# Reading a minibinder interface, one mutation at a time

The target is a PIG-L family deacetylase from Actinomycetes.

Target sequence: MSNYVRPVPAARALLVVCAHPYDATFALGGVIAAFAGAGTSVHIVCLTHGRTPDPRPRRRLDRARDLGRATRQLGADDVTLLGHPPGALALTSLDALADEILAARHGVDAILTIDATGDDAHPDHVRAMRAAFRAAAKQGSTLYAWTLRTGQAARGHQVLVVDVDRERQRAATACHTGLPADDPLRRRWQRLADRTERLVVLRTERTAAPVVTRNG

Starting minibinder: GFSVRLPYLGDPAKGKEVMRRYKKELAEVRKKYAGASREEKRDAVDELIEEYEDEFPQAPVTLNLPVD

Predicted structure:
Amino acid sequence: MSNYVRPVPAARALLVVCAHPYDATFALGGVIAAFAGAGTSVHIVCLTHGRTPDPRPRRRLDRARDLGRATRQLGADDVTLLGHPPGALALTSLDALADEILAARHGVDAILTIDATGDDAHPDHVRAMRAAFRAAAKQGSTLYAWTLRTGQAARGHQVLVVDVDRERQRAATACHTGLPADDPLRRRWQRLADRTERLVVLRTERTAAPVVTRNG
Amino acid sequence: GFSVRLPYLGDPAKGKEVMRRYKKELAEVRKKYAGASREEKRDAVDELIEEYEDEFPQAPVTLNLPVD
């Protein structure tokens, strides 16, 4: 009984940090579309081109265009796709990744990423989450992390249960032309019945320091 | 149109030259394929980008990849 379903938080500008293209659609797509539908300008940075879950080869640029079409369907304002090797984000320093994230868009009120605190989290998601935290700290932004974990995973952090846009999410996932209809990823996400997602608030905006006026 | 931004990191001086050369060759490809189908034009541009694939990661430039 601790969480009431609410709209996504108010924000003027949101920067979304993804390790892999499918993070932006299958994982975060409902949340992204909800922010965009609420009038938030949404900017996506994806750190790798991702691995192909389909064993058939696909051209890298076709997948990049698919991501572009998908993020347009979500209502995002833009997407930046970096070329770090998938599986190897840990080889790049957190400061370098954070600087690249902020180069995609400065001056956002909030950053959104994927919660990677579980024992079996993919190493790229761990690195992306740490880099997003570093980026949020550098510019004083609120940091949200999308999570499938319940209960104790959010100890000491506020958890928001937010209403999301499954229609736009499904439209966005349909844009991945190299992912067959029978791929396990599609089956996993086709079964989402509810219209809510959980966001952990990992960082709040810094409170402005009190103004100290000196009498001259 | 909507585009994907593809930034590459590297030496700023080298990046300017790589982008200058890429833009010149892109104009030549677009001229050569002016009468071709939309798909043929896209494939020709993609082939050019792939020829620069090793150089783009070495240069601090941003390529805008149109989705349509």

Every structure and outcome here is a computed prediction, with nothing measured in a lab.

## Helix 2 and the ends of the chain

Q: What does the charge reversal R42E do in the binder's helix 2?

A: Predicted affinity falls relative to the starting design, our first baseline. Arg42 rests against the target's Arg65 and near its Arg69, so a negative charge looks attractive, yet the mutant cannot be placed reliably. Arginine's packing may matter more than the repulsion.

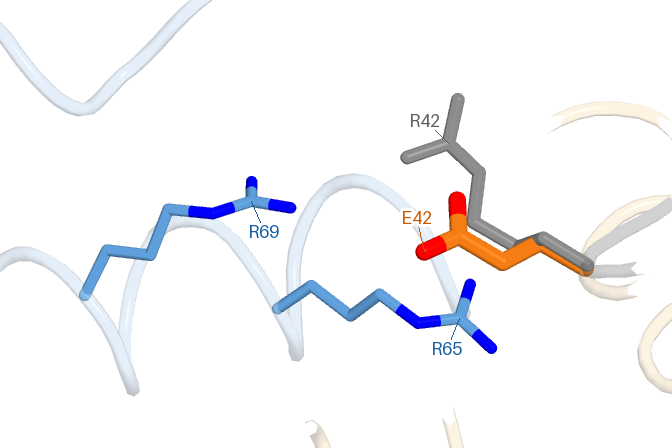
R42E overlaid on the baseline pose, with the old side chain gray, the new one orange, and target Arg65 and Arg69 blue. These views use one predicted model apiece and draw its polar contacts as dashes; the text goes by what most predictions agree on, which may be fewer bonds.

Q: How does F2E fare in the binder's N-terminal loop?

A: It scores below the baseline. Phe2 lies against target Gly68, Arg72, Asp77, Asp78 and Val79, whereas glutamate leaves the binding mode uncertain. Losing the broad ring and bringing an acid near the aspartates could both contribute.

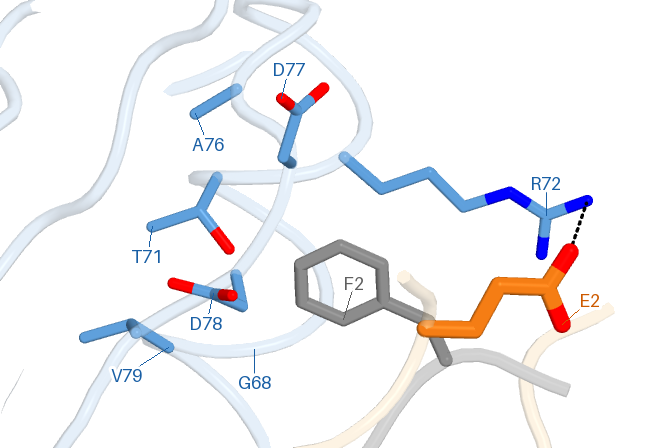
F2E with target Gly68, Arg72, Asp77, Asp78 and Val79.

Q: What happens when R5L puts a hydrophobic side chain on the binder's strand 1?

A: The mutation is computed to be unfavorable. Arg5 forms a salt bridge with target Asp78 and hydrogen bonds to Thr80 and the Ala104 backbone, while its main chain pairs with Val79 and Leu81. The mutant has no dependable pose, plausibly because leucine's side chain cannot supply polar links.

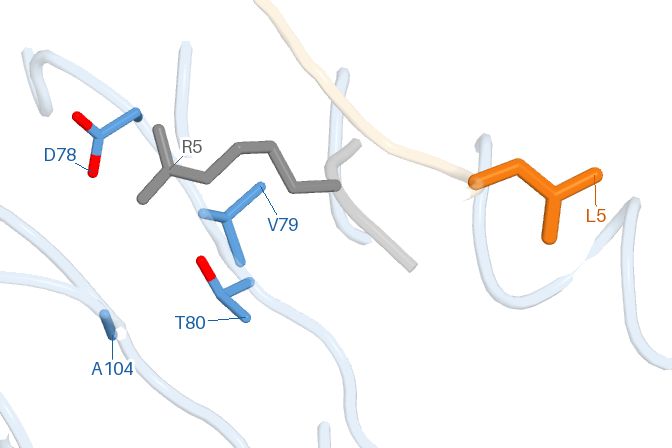
R5L on the baseline pose, beside target Asp78, Val79, Thr80 and Ala104.

Q: What about L65Y, on the binder's strand 2?

A: This mutant ranks worse. The binder's Leu65 nestles against Leu61 and Arg65 on a target helix, and with tyrosine no convincing complex emerges. The longer, rigid ring may fit that surface poorly.

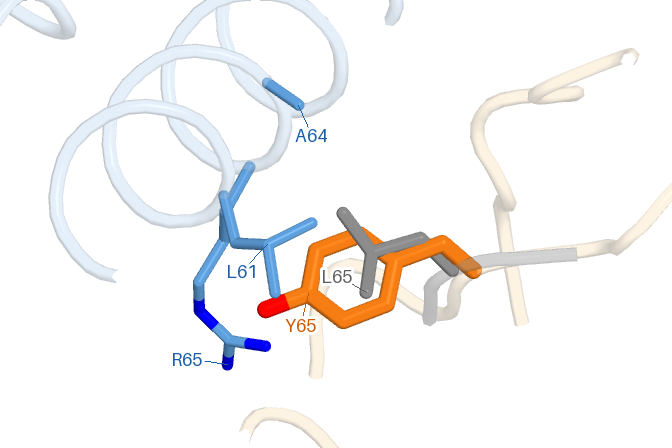
L65Y next to target Leu61, Ala64 and Arg65.

Q: How does the binder's helix 2 respond to D46W?

A: The change is predicted to be damaging. Asp46 touches target Leu61 and makes a salt bridge with Arg65, despite the like charge of target Asp62 nearby. Tryptophan removes that pairing and adds bulk, either of which might explain why its placement is unclear.

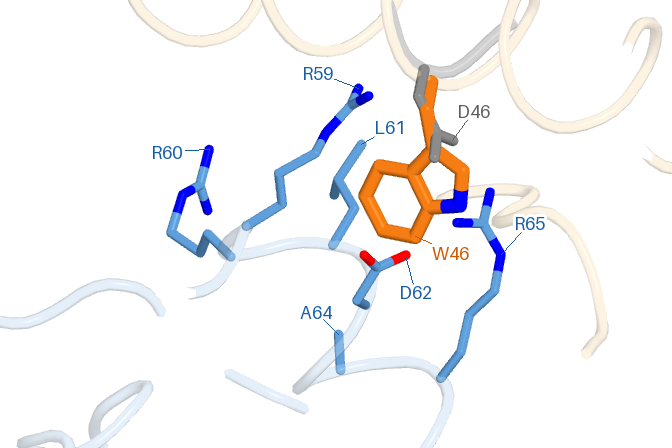
D46W superimposed on the baseline pose, near target Leu61, Asp62 and Arg65.

## Strand 1 and helix 1

Q: What follows from P7A, in the binder's strand 1?

A: Predicted affinity rises, and this mutant becomes the baseline. Pro7 leans on target Thr80 and Leu82. Ala7 keeps the Leu82 contact and adds a main-chain hydrogen bond with target Leu81, while the binder's Leu9 reaches target Gly83. Proline lacks a backbone NH, so supplying one probably extends the pairing between the binder and target strands.

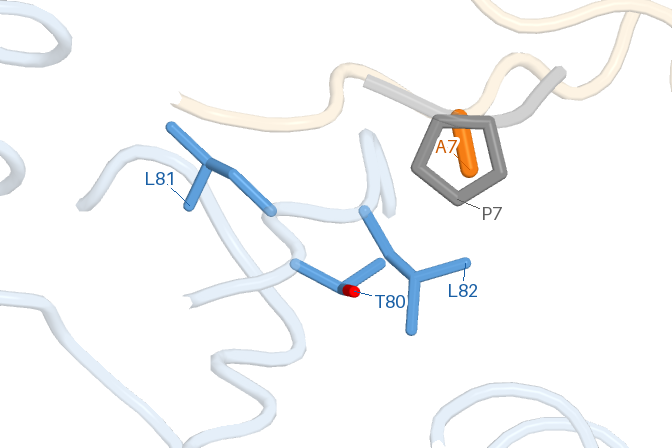
P7A alongside target Thr80, Leu81 and Leu82.

Q: Where does K14L, in the binder's helix 1, rank?

A: It scores below the new baseline. Neither side chain has a lasting contact with the target. The binder's Leu9 trades target Gly83 for Glu100, and its Leu65 picks up target Ala64, but these shifts do not clearly explain the decline.

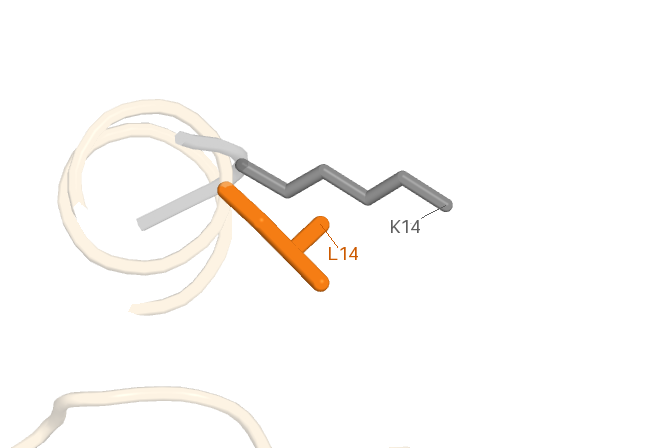
K14L with the earlier binder laid onto the new pose and no target residue close enough to draw.

## Side chains facing the target helix

Q: What does F2I, which keeps the binder's position 2 hydrophobic, do?

A: Predicted affinity falls. Isoleucine still touches target Gly68 and Arg72 but misses Asp77 and Asp78, which Phe2 covers. Together with F2E, this suggests that the ring's reach matters and hydrophobicity alone is not enough.

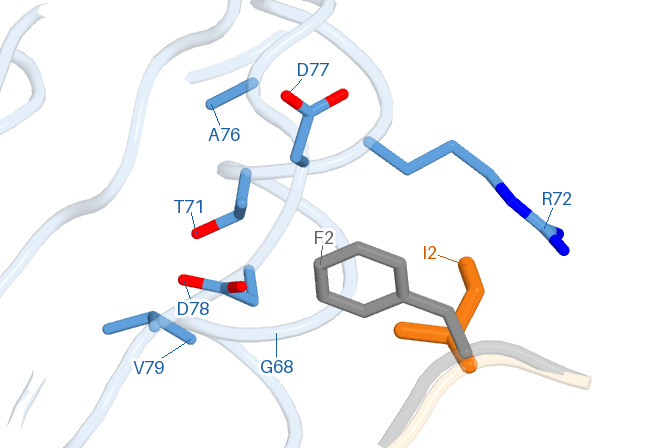
F2I among target Gly68, Arg72, Asp77 and Asp78.

Q: What if R42A shortens the side chain on the binder's helix 2?

A: It is computed to be unfavorable. Alanine removes the repulsion from target Arg65 and Arg69, but also the packing against Arg65, and the binder's Leu9 loses target Gly83. As with R42E, relieving the charge seems not to repay the loss of a long side chain.

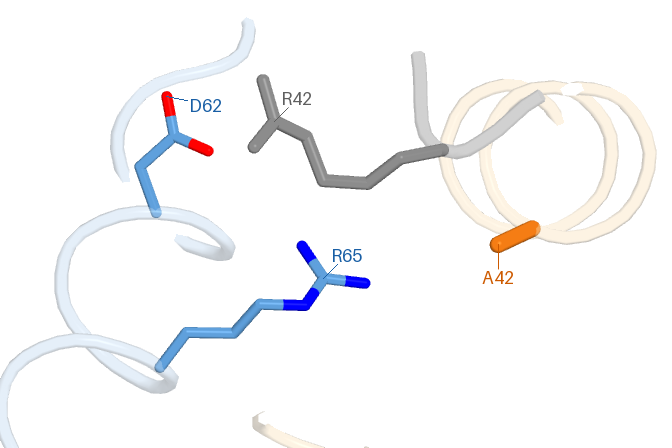
R42A opposite target Asp62 and Arg65.

Q: How does V67W fare in the binder's C-terminal loop?

A: It ranks far worse. Val67 sits against target Gly68 and Arg69, and its backbone hydrogen bonds to Arg69. Tryptophan yields no trustworthy pose, perhaps because it is too large to let the tail lie close to the helix.

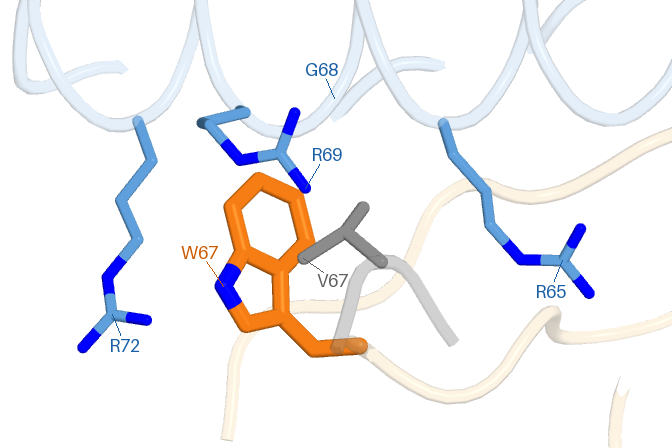
V67W with target Arg65, Gly68, Arg69 and Arg72.

## Positions behind the interface

Q: What comes of the conservative mutation K23R in the binder's helix 1?

A: It scores above the baseline and is carried forward with P7A. Neither lysine nor arginine steadily touches the target, and both are positive. The contacts leave this gain unexplained.

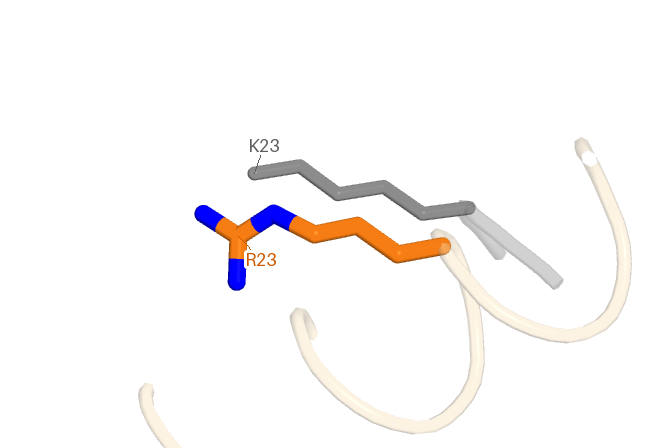
K23R, with no target residue near enough to show.

Q: And P60G, in a binder loop?

A: The mutation is predicted to be advantageous and joins the baseline. Position 60 makes no consistent target contact before or after. Elsewhere, the binder's Leu9 gains packing with target Leu82 and Glu100, while its Glu50 leaves target Leu61 and its Gln58 loses a hydrogen bond to target Glu100. Glycine's flexibility may let the binder settle differently.

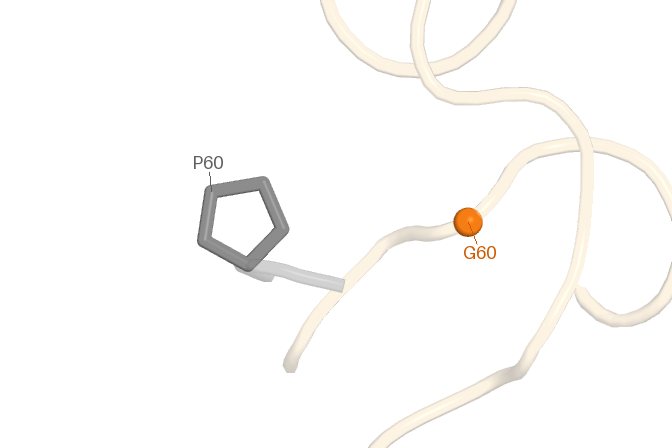
P60G with the earlier binder overlaid on the new pose and no target residue within drawing range.

## The strands and helix 2

Q: What does A7V do to the binder's strand 1?

A: Predicted affinity is about unchanged, so Ala7 stays. Valine preserves the main-chain bond with target Leu81 and touches Leu82, which alanine no longer does in this baseline. The binder's Phe2 also gains target Val79. However, its Leu9 loses target Glu100, and its Pro66 and Val67 lose backbone hydrogen bonds to target Arg65 and Arg69. These changes may cancel, with the backbone NH mattering more than the side chain.

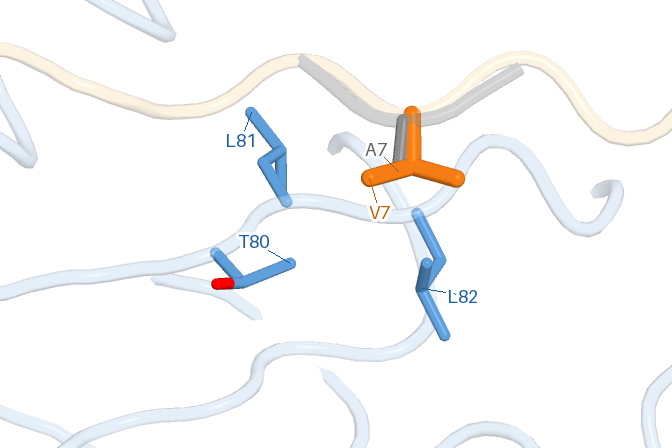
A7V beside target Thr80, Leu81 and Leu82.

Q: How does the polar mutation L65N fare on the binder's strand 2?

A: It scores far below the baseline. Leucine presses against target Arg65, whereas asparagine gives no well-defined complex. Arginine's stem offers a hydrocarbon surface that a short amide probably covers poorly. Taken with L65Y, this points to a medium-sized aliphatic residue here.

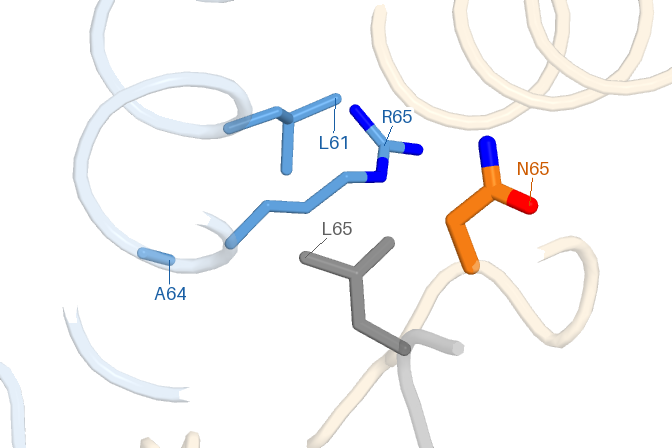
L65N laid onto the baseline pose, with target Leu61, Ala64 and Arg65.

Q: What happens when R42W puts an aromatic ring on the binder's helix 2?

A: It is predicted to be tolerated, ranking about level, and the baseline keeps Arg42. Tryptophan maintains the packing against target Arg65 without the like charge. The binder's Val67 gains contact with that arginine, while its Glu53 loses target Pro57. Across glutamate, alanine and tryptophan, size appears to count for more than charge.

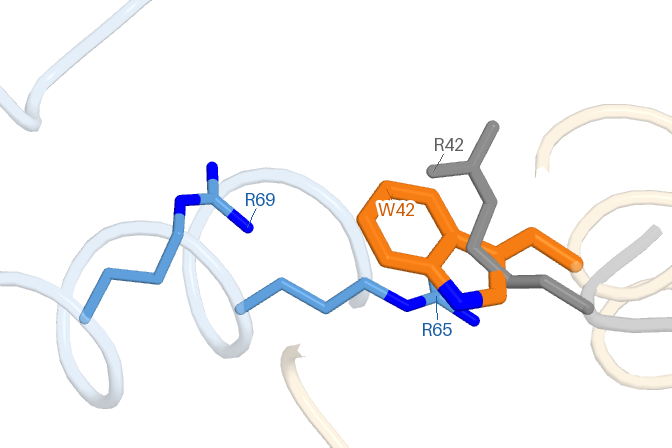
R42W near target Arg65 and Arg69.

## The whole interface

The best design carries P7A, K23R and P60G. It ranks far better than the start, and its interface is predicted with confidence.

Final sequence: GFSVRLAYLGDPAKGKEVMRRYRKELAEVRKKYAGASREEKRDAVDELIEEYEDEFPQAGVTLNLPVD

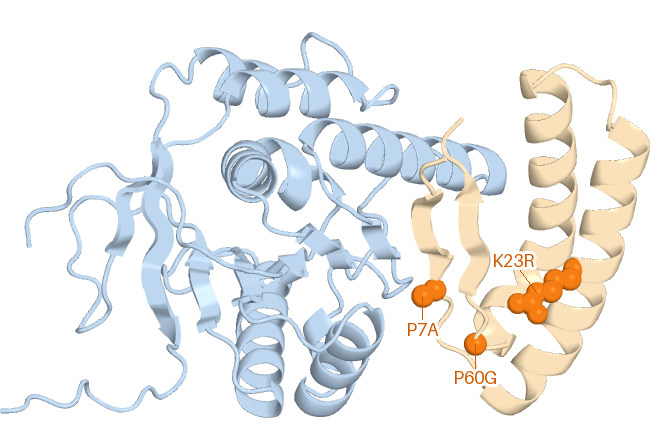
The final complex, with the target pale blue, the binder pale orange and side chains that differ from the start as orange spheres.

Along the target strand from Asp78 to Leu81, the predictions favor a binder strand that pairs backbone to backbone. It carries arginine at position 5 for the salt bridge, and alanine or valine in place of proline at position 7. The binder's hydrophobic Val4, Leu6 and Leu9 add packing, though no mutant tests them, and its aromatic Phe2 spans the target's strand and helix.

Along the arginine-rich target helix, the predictions favor a binder with acidic Asp46, aliphatic Leu65, compact Val67 and a large side chain at position 42. The binder's Glu50 and Asp68, also untested, form modelled salt bridges with target Arg58 and Arg72. Away from direct contact, binder Arg23 and Gly60 are preferred, as is lysine over leucine at position 14.

The predictions disfavor bulky aromatics at binder positions 46, 65 and 67, polar replacements for Phe2 or Leu65, and giving up the packing at position 42 merely to improve the charge match.